A nanobody against 5-carboxymethyl-2-hydroxymuconate isomerase

The starting design is a 121-residue nanobody modelled against 5-carboxymethyl-2-hydroxymuconate isomerase from Moraxella. All structures and binding outcomes here are computed rather than measured.

Target sequence: MPQVIIELAPSVKASEQAVLTAVNQALDDSGVFRLSDIKSRLYRPEFCLVGDGTMPQGFVYVKVAIMAGRSDEIKANLAECVMTALKNLLSADNPDIQYGVEVVDLAGYLKG

Starting binder: QVQLQESGGGLEQPGGSLRLSCATSGVTISNFATGWYRQAPGKQRELVATFGRKGSTYYADFVEGRFTISRDNAKNTVYLQMNGLRPEDTAVYYCHALIGGVDGGPPKFYWGQGTQVTVSS

Here is the predicted structure of the unmutated complex.
Amino acid sequence: MPQVIIELAPSVKASEQAVLTAVNQALDDSGVFRLSDIKSRLYRPEFCLVGDGTMPQGFVYVKVAIMAGRSDEIKANLAECVMTALKNLLSADNPDIQYGVEVVDLAGYLKG
Amino acid sequence: QVQLQESGGGLEQPGGSLRLSCATSGVTISNFATGWYRQAPGKQRELVATFGRKGSTYYADFVEGRFTISRDNAKNTVYLQMNGLRPEDTAVYYCHALIGGVDGGPPKFYWGQGTQVTVSS
């Protein structure tokens, strides 16, 4: 189980499937998870606003929710793997976008 | 029993180079993510570089292209080539392997004892 949510601003030039694949490959490469447990979804919000609209409007945000009890070092590794994968995929076509990666603990999580 | 042993630390001048080695036993490192952390006196341990289980490399921003992580599977050894050394690189450098997660179990870091790198000011 990591539950992965990707939010991609409408203006970002990217294949949605390529972003999903790159993020899942980075998470697999980290060695923290069994590959089949990684569940990712990507949203392009219909409406977005960065600041007051006068600055570049592109961004990507990834939240990786994991089982509680993992060390800060494991969380830092996960965030770095995802961040690097996003920059490698997106930076050439999107020089002005902002990147955010957050690793959080799942609360009250039950898997069936 | 998984064991990691760092070597190659020492005293260097600014702009100099060092190559750190991490010899491992008790596990085949090509199956796992490995990497390096460092800890300067009075500071928290921080990520330097990771060699992913499938061979991708990841670096902290402060590395700025100066360090290169590599893995020799035949020797079961991970390396950190450190170029352009700066006084702020002074720290104990620890190698690690991340084991257990890919099989669905709890992931765990295994750490070496560390090797001191000192860059004179």

Numbering is sequential along each chain and follows no antibody scheme. The binder's CDR2 loop faces target Asp28 and Asp29. Its Arg53 and Lys54 form salt bridges with the former, while its Ser56 and Tyr58 hydrogen-bond to the latter. In CDR3, binder Leu98 and Pro107 rest against target Val32 and Ile74. Binder Phe109 and framework residues Tyr37, Leu47 and Trp111 lie along the target helix bearing Glu73, Ile74, Asn77 and Glu80.

1. For the p.Tyr58Arg candidate, the predicted strength of binding grows. The CDR2 tyrosine hydrogen-bonds to target Asp29 and touches target Cys81 and Thr84. Arginine instead forms a salt bridge with that aspartate and lies against target Ala26 and Ala85. Charge pairing plausibly helps, although contacts also shift elsewhere, with binder Tyr37 moving from target Glu73 to Asn77 and Glu80. The replacement is carried forward.

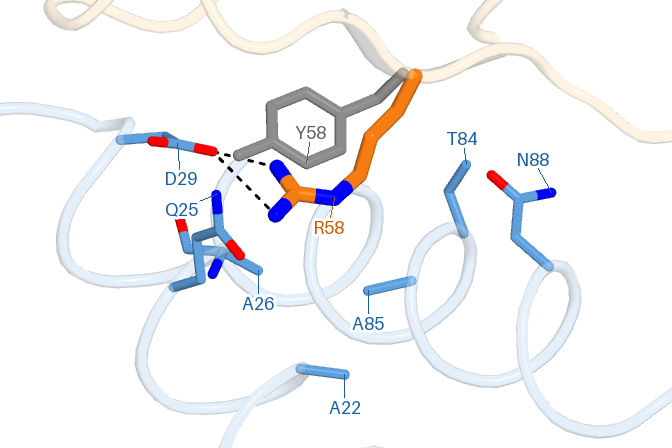
Binder p.Tyr58Arg near target Ala26, Asp29 and Ala85, with the old binder laid onto the new pose (old side chain gray, new orange, target residues blue). Each close-up shows one of several predicted models, with close polar atoms joined by dashes; the text follows the consensus of the predictions, so the two can differ.

2. Predicted binding to the target after p.Tyr59Leu/p.Phe109Val is sharply reduced. In CDR2, position 59 loses its backbone hydrogen bond to target Asn88. In CDR3, valine keeps target Glu73 but trades contact with Asn77 for Ile74. It may be too short to cover this helix well, though either replacement could be responsible. Neither is kept.

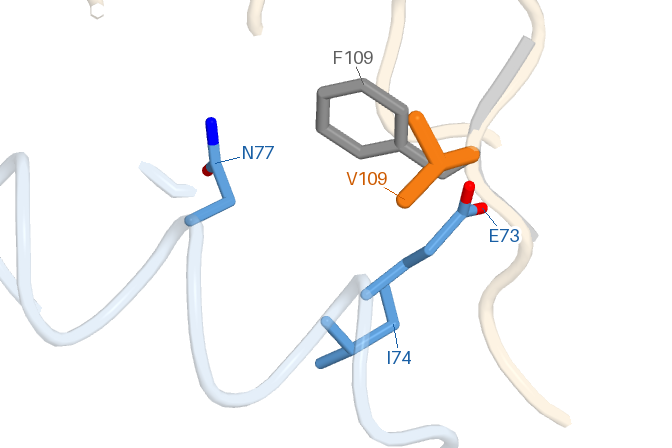
Binder p.Phe109Val beside target Glu73, Ile74 and Asn77.

3. For p.Phe32His/p.Ala33Gln, the model predicts improved binding to the target. Both sit in CDR1, where neither residue at position 32 makes a consistent target contact. Binder Gln33 retains alanine's contact with target Ser30 and reaches far enough to hydrogen-bond to target Asn77. That bond is a plausible source of the gain, but the replacements are not tested separately. Both join the best design so far.

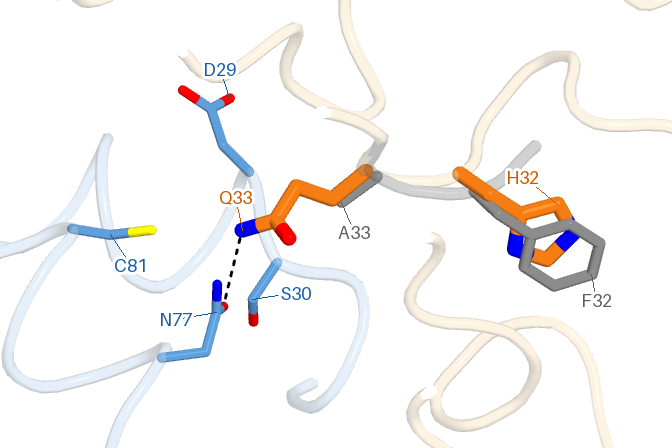
Binder p.Phe32His/p.Ala33Gln with target Ser30, Asn77 and Cys81.

4. The p.Gly100Gln/p.Phe109Asn candidate's computed affinity for the target falls steeply. Beforehand, binder Gly100 in CDR3 only grazes target Gly31, while binder Phe109 covers target Glu73 and Asn77. The candidate cannot be placed reliably, so its contacts are unknown. Losing either a nonpolar ring or glycine's flexibility could matter, and both replacements are dropped.

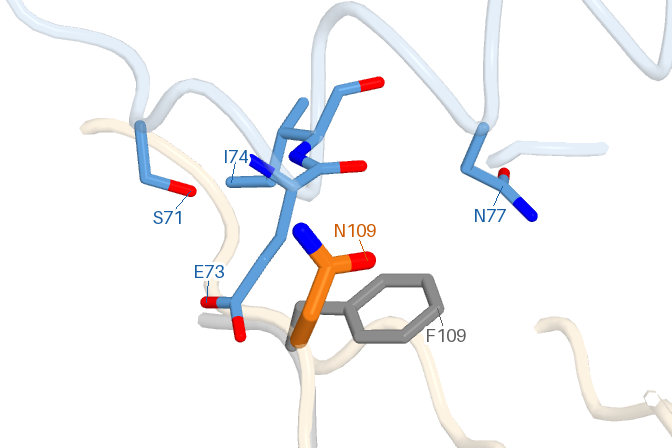
Binder p.Phe109Asn, laid onto the earlier design's pose, near target Glu73, Ile74 and Asn77.

5. The p.Ser56His/p.Val102Leu candidate is expected to bind about as well as the best design so far. Histidine keeps serine's hydrogen bond to target Asp29 and adds one to target Gln25. In CDR3, leucine touches target Gly31, Phe33 and Arg34 as valine does, but loses the backbone hydrogen bond to that glycine. Gain and loss may cancel, and neither replacement is adopted.

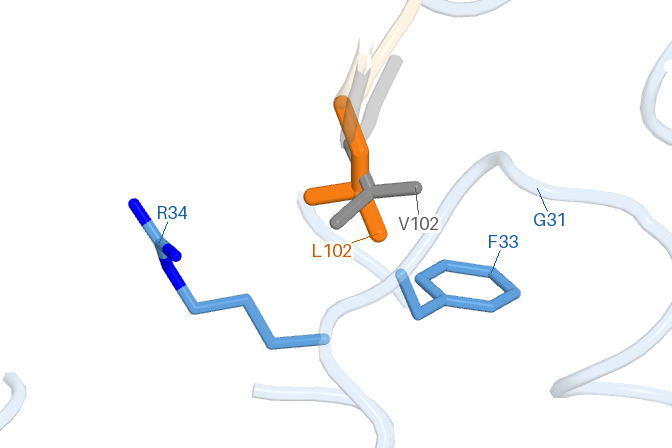
Binder p.Val102Leu beside target Gly31, Phe33 and Arg34.

6. Our model suggests that p.Tyr59Arg/p.Pro107Gly hinders recognition of the target. Either residue at binder position 59 only skims target Thr84 and Asn88 here. Binder Pro107 nestles against target Val32 and Ile74, whereas glycine scarcely reaches the isoleucine. Removing the ring probably costs nonpolar contact and loosens CDR3, although its effect is not isolated. The pair is set aside.

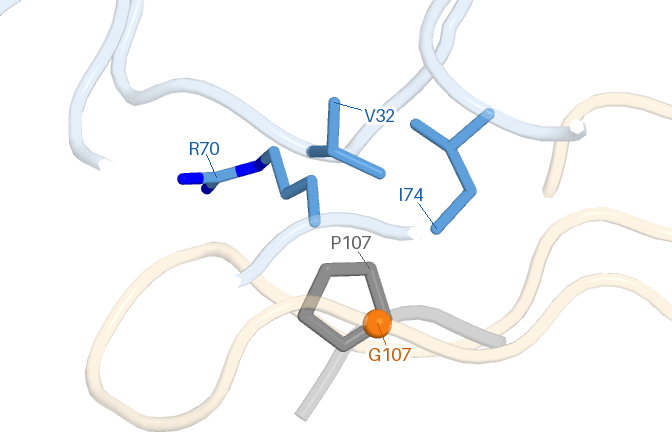
Binder p.Pro107Gly with target Val32, Arg70 and Ile74.

7. For the p.Tyr59Asn/p.Phe109His candidate, the modelled strength of binding shrinks greatly. Binder Tyr59 lies at the interface's edge, and binder Phe109 rests on target Glu73 and Asn77. No dependable arrangement emerges for the new complex, so contacts cannot explain the loss. Histidine may be too polar for this site, but the asparagine could also contribute. Neither is retained.

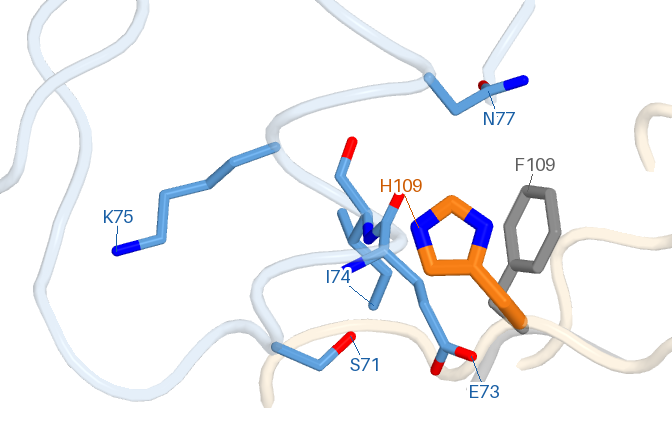
Binder p.Phe109His, superimposed on the earlier design's pose, near target Glu73, Ile74 and Asn77.

8. Predicted binding to the target after p.Arg58Tyr/p.Phe109Leu is essentially unchanged. Restoring tyrosine turns the salt bridge with target Asp29 back into a hydrogen bond, while leucine keeps target Glu73 and Asn77 and adds Ile74. Since arginine outperforms tyrosine in candidate 1, leucine may be offsetting a loss. The best design so far keeps Arg58 and Phe109.

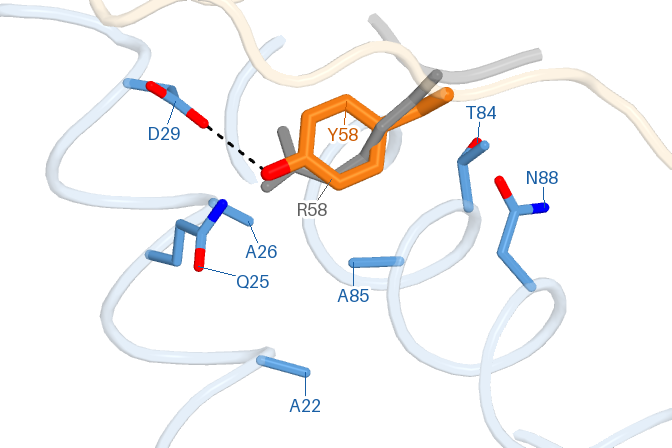
Binder p.Arg58Tyr near target Asp29, Thr84 and Ala85.

9. For p.Arg53Asp/p.Tyr59His, the model reports roughly unaltered binding to the target. Aspartate gives up arginine's salt bridge with target Asp28 but preserves the backbone hydrogen bond to target Asp29. Histidine's backbone bonds to target Asn88, and binder Asp103 gains a salt bridge with target Arg34. Either these gains compensate or the charge at binder position 53 matters little. Neither replacement goes forward.

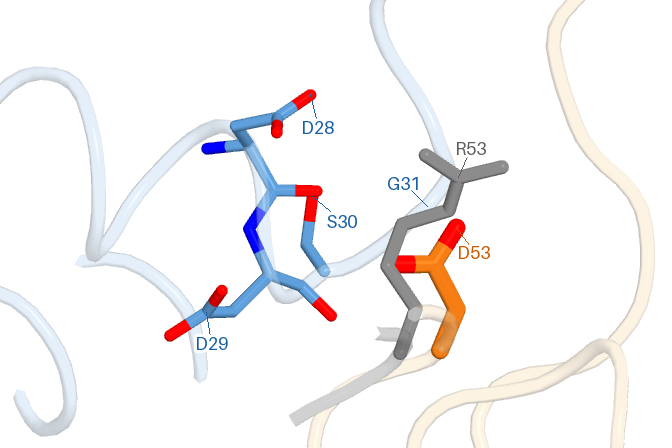
Binder p.Arg53Asp beside target Asp28, Asp29 and Gly31.

10. The p.Ser56Arg/p.Phe109Leu candidate's predicted affinity for the target increases. Where serine offers target Asp29 a hydrogen bond, arginine forms a salt bridge and also leans on target Gln25. Leucine again adds target Ile74 to phenylalanine's contacts. More positive charge at the acidic patch and a closer nonpolar fit may both contribute. This becomes the best design so far.

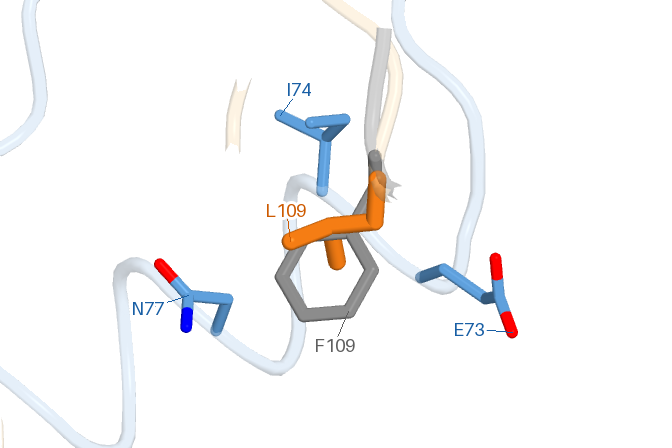
Binder p.Phe109Leu with target Glu73, Ile74 and Asn77.

11. The p.Lys54Arg/p.Lys108Thr candidate is predicted to bind the target about equally well. Arginine reproduces lysine's salt bridge with target Asp28, suggesting that either positive side chain serves. At CDR3 position 108, lysine and threonine alike only brush target Ile74. The best design so far stands.

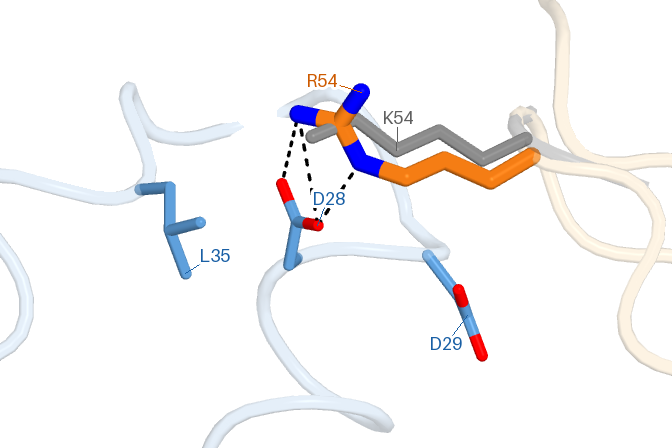
Binder p.Lys54Arg near target Asp28, Asp29 and Leu35.

12. Our model suggests that p.Gln33Tyr severely hinders recognition of the target. Tyrosine keeps target Ser30 and reaches target Cys81, but forfeits the hydrogen bond to target Asn77. Binder Tyr37 also loses its bond to target Glu80. The bulky ring appears to disturb polar contacts that glutamine accommodates, and Gln33 stays.

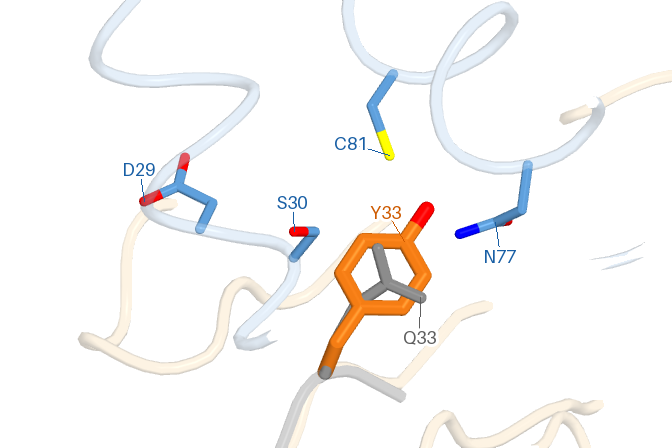
Binder p.Gln33Tyr with target Ser30, Asn77 and Cys81.

13. For the p.Gly52Pro candidate, the computed strength of binding shrinks sharply. This CDR2 glycine hardly meets target Asp29, whereas proline presses against it. Meanwhile, binder Lys54 no longer lies as snugly against target Asp28, nor binder Arg56 against target Gln25. Added bulk or a constrained backbone may distort the loop, and glycine is retained.

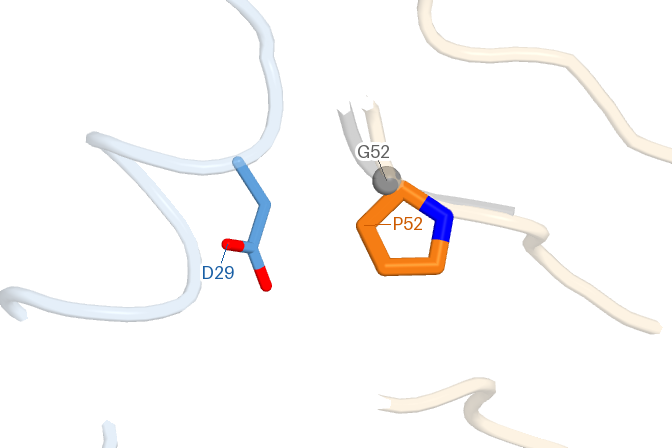
Binder p.Gly52Pro beside target Asp29.

14. Predicted binding to the target after p.Pro107Leu is reduced. Leucine touches target Val32, Arg70 and Ile74 just as proline does, so its own contacts do not explain the result. Nearby, binder Val102 loses close contact with target Gly31, as does binder Leu109 with target Ile74. Proline, which is kept, may hold CDR3 in shape, consistent with candidate 6.

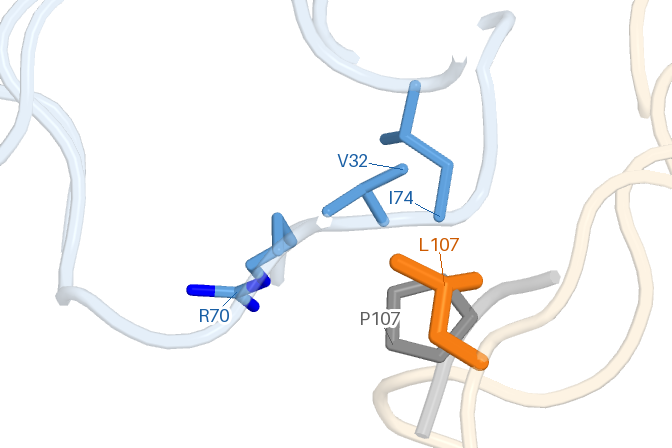
Binder p.Pro107Leu near target Val32, Arg70 and Ile74.

15. For p.Gly100Tyr/p.Leu109Ala, the model predicts greatly impaired binding to the target. Tyrosine makes fuller contact with target Gly31, but alanine keeps only target Glu73, losing Ile74 and Asn77. Binder Leu98 also leaves target Val32 and Ile74. Uncovering this nonpolar patch is a likely cause, though either replacement could drive it. Both are discarded.

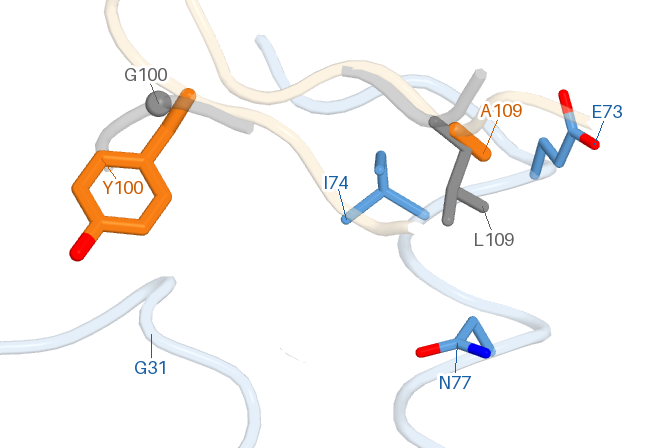
Binder p.Gly100Tyr/p.Leu109Ala with target Gly31, Glu73, Ile74 and Asn77.

16. The p.Gly52Ser/p.Arg56Ile candidate's modelled affinity for the target decreases steeply. Isoleucine still touches target Gln25 and Asp29 but cannot form a salt bridge. Serine sits against that aspartate, and binder Arg53 loses its backbone hydrogen bond to it. Lost charge and crowding at binder position 52, as suspected for proline, may both count. Neither replacement is kept.

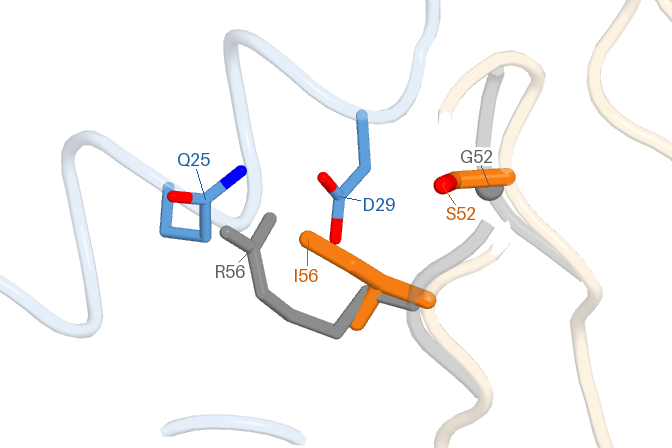
Binder p.Gly52Ser/p.Arg56Ile beside target Gln25 and Asp29.

The best design overall is candidate 10, carrying p.Phe32His/p.Ala33Gln/p.Ser56Arg/p.Tyr58Arg/p.Phe109Leu. It is predicted to bind far better than the starting design, and its interface is modelled with confidence.

Final binder: QVQLQESGGGLEQPGGSLRLSCATSGVTISNHQTGWYRQAPGKQRELVATFGRKGRTRYADFVEGRFTISRDNAKNTVYLQMNGLRPEDTAVYYCHALIGGVDGGPPKLYWGQGTQVTVSS

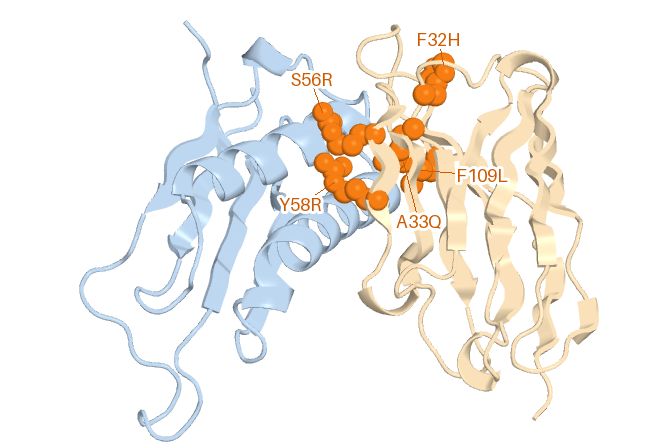
The whole final complex, with the target pale blue, the binder pale orange and side chains that differ from the start as orange spheres.

Against this target, the predictions favor a positively charged CDR2. Binder Arg56 and Arg58 pair with target Asp29, though only Arg58 is shown to help on its own. Lysine or arginine at binder position 54 pairs with target Asp28, while the charge at binder position 53 appears less important.

Along the target helix bearing Asn77 and Glu80, the predictions favor hydrogen-bonding partners, supplied by binder Gln33 and Tyr37. Around target Val32 and Ile74, they favor nonpolar cover from binder Leu98, Pro107 and a sizeable hydrophobic residue at 109, either leucine or phenylalanine.

The clearest binder replacements to avoid are tyrosine at 33, proline at 52 and leucine at 107, each predicted to weaken binding by itself. Evidence from paired replacements is less direct, but it favors keeping glycine at 52 and 100 and proline at 107, and avoiding small or polar side chains at 109.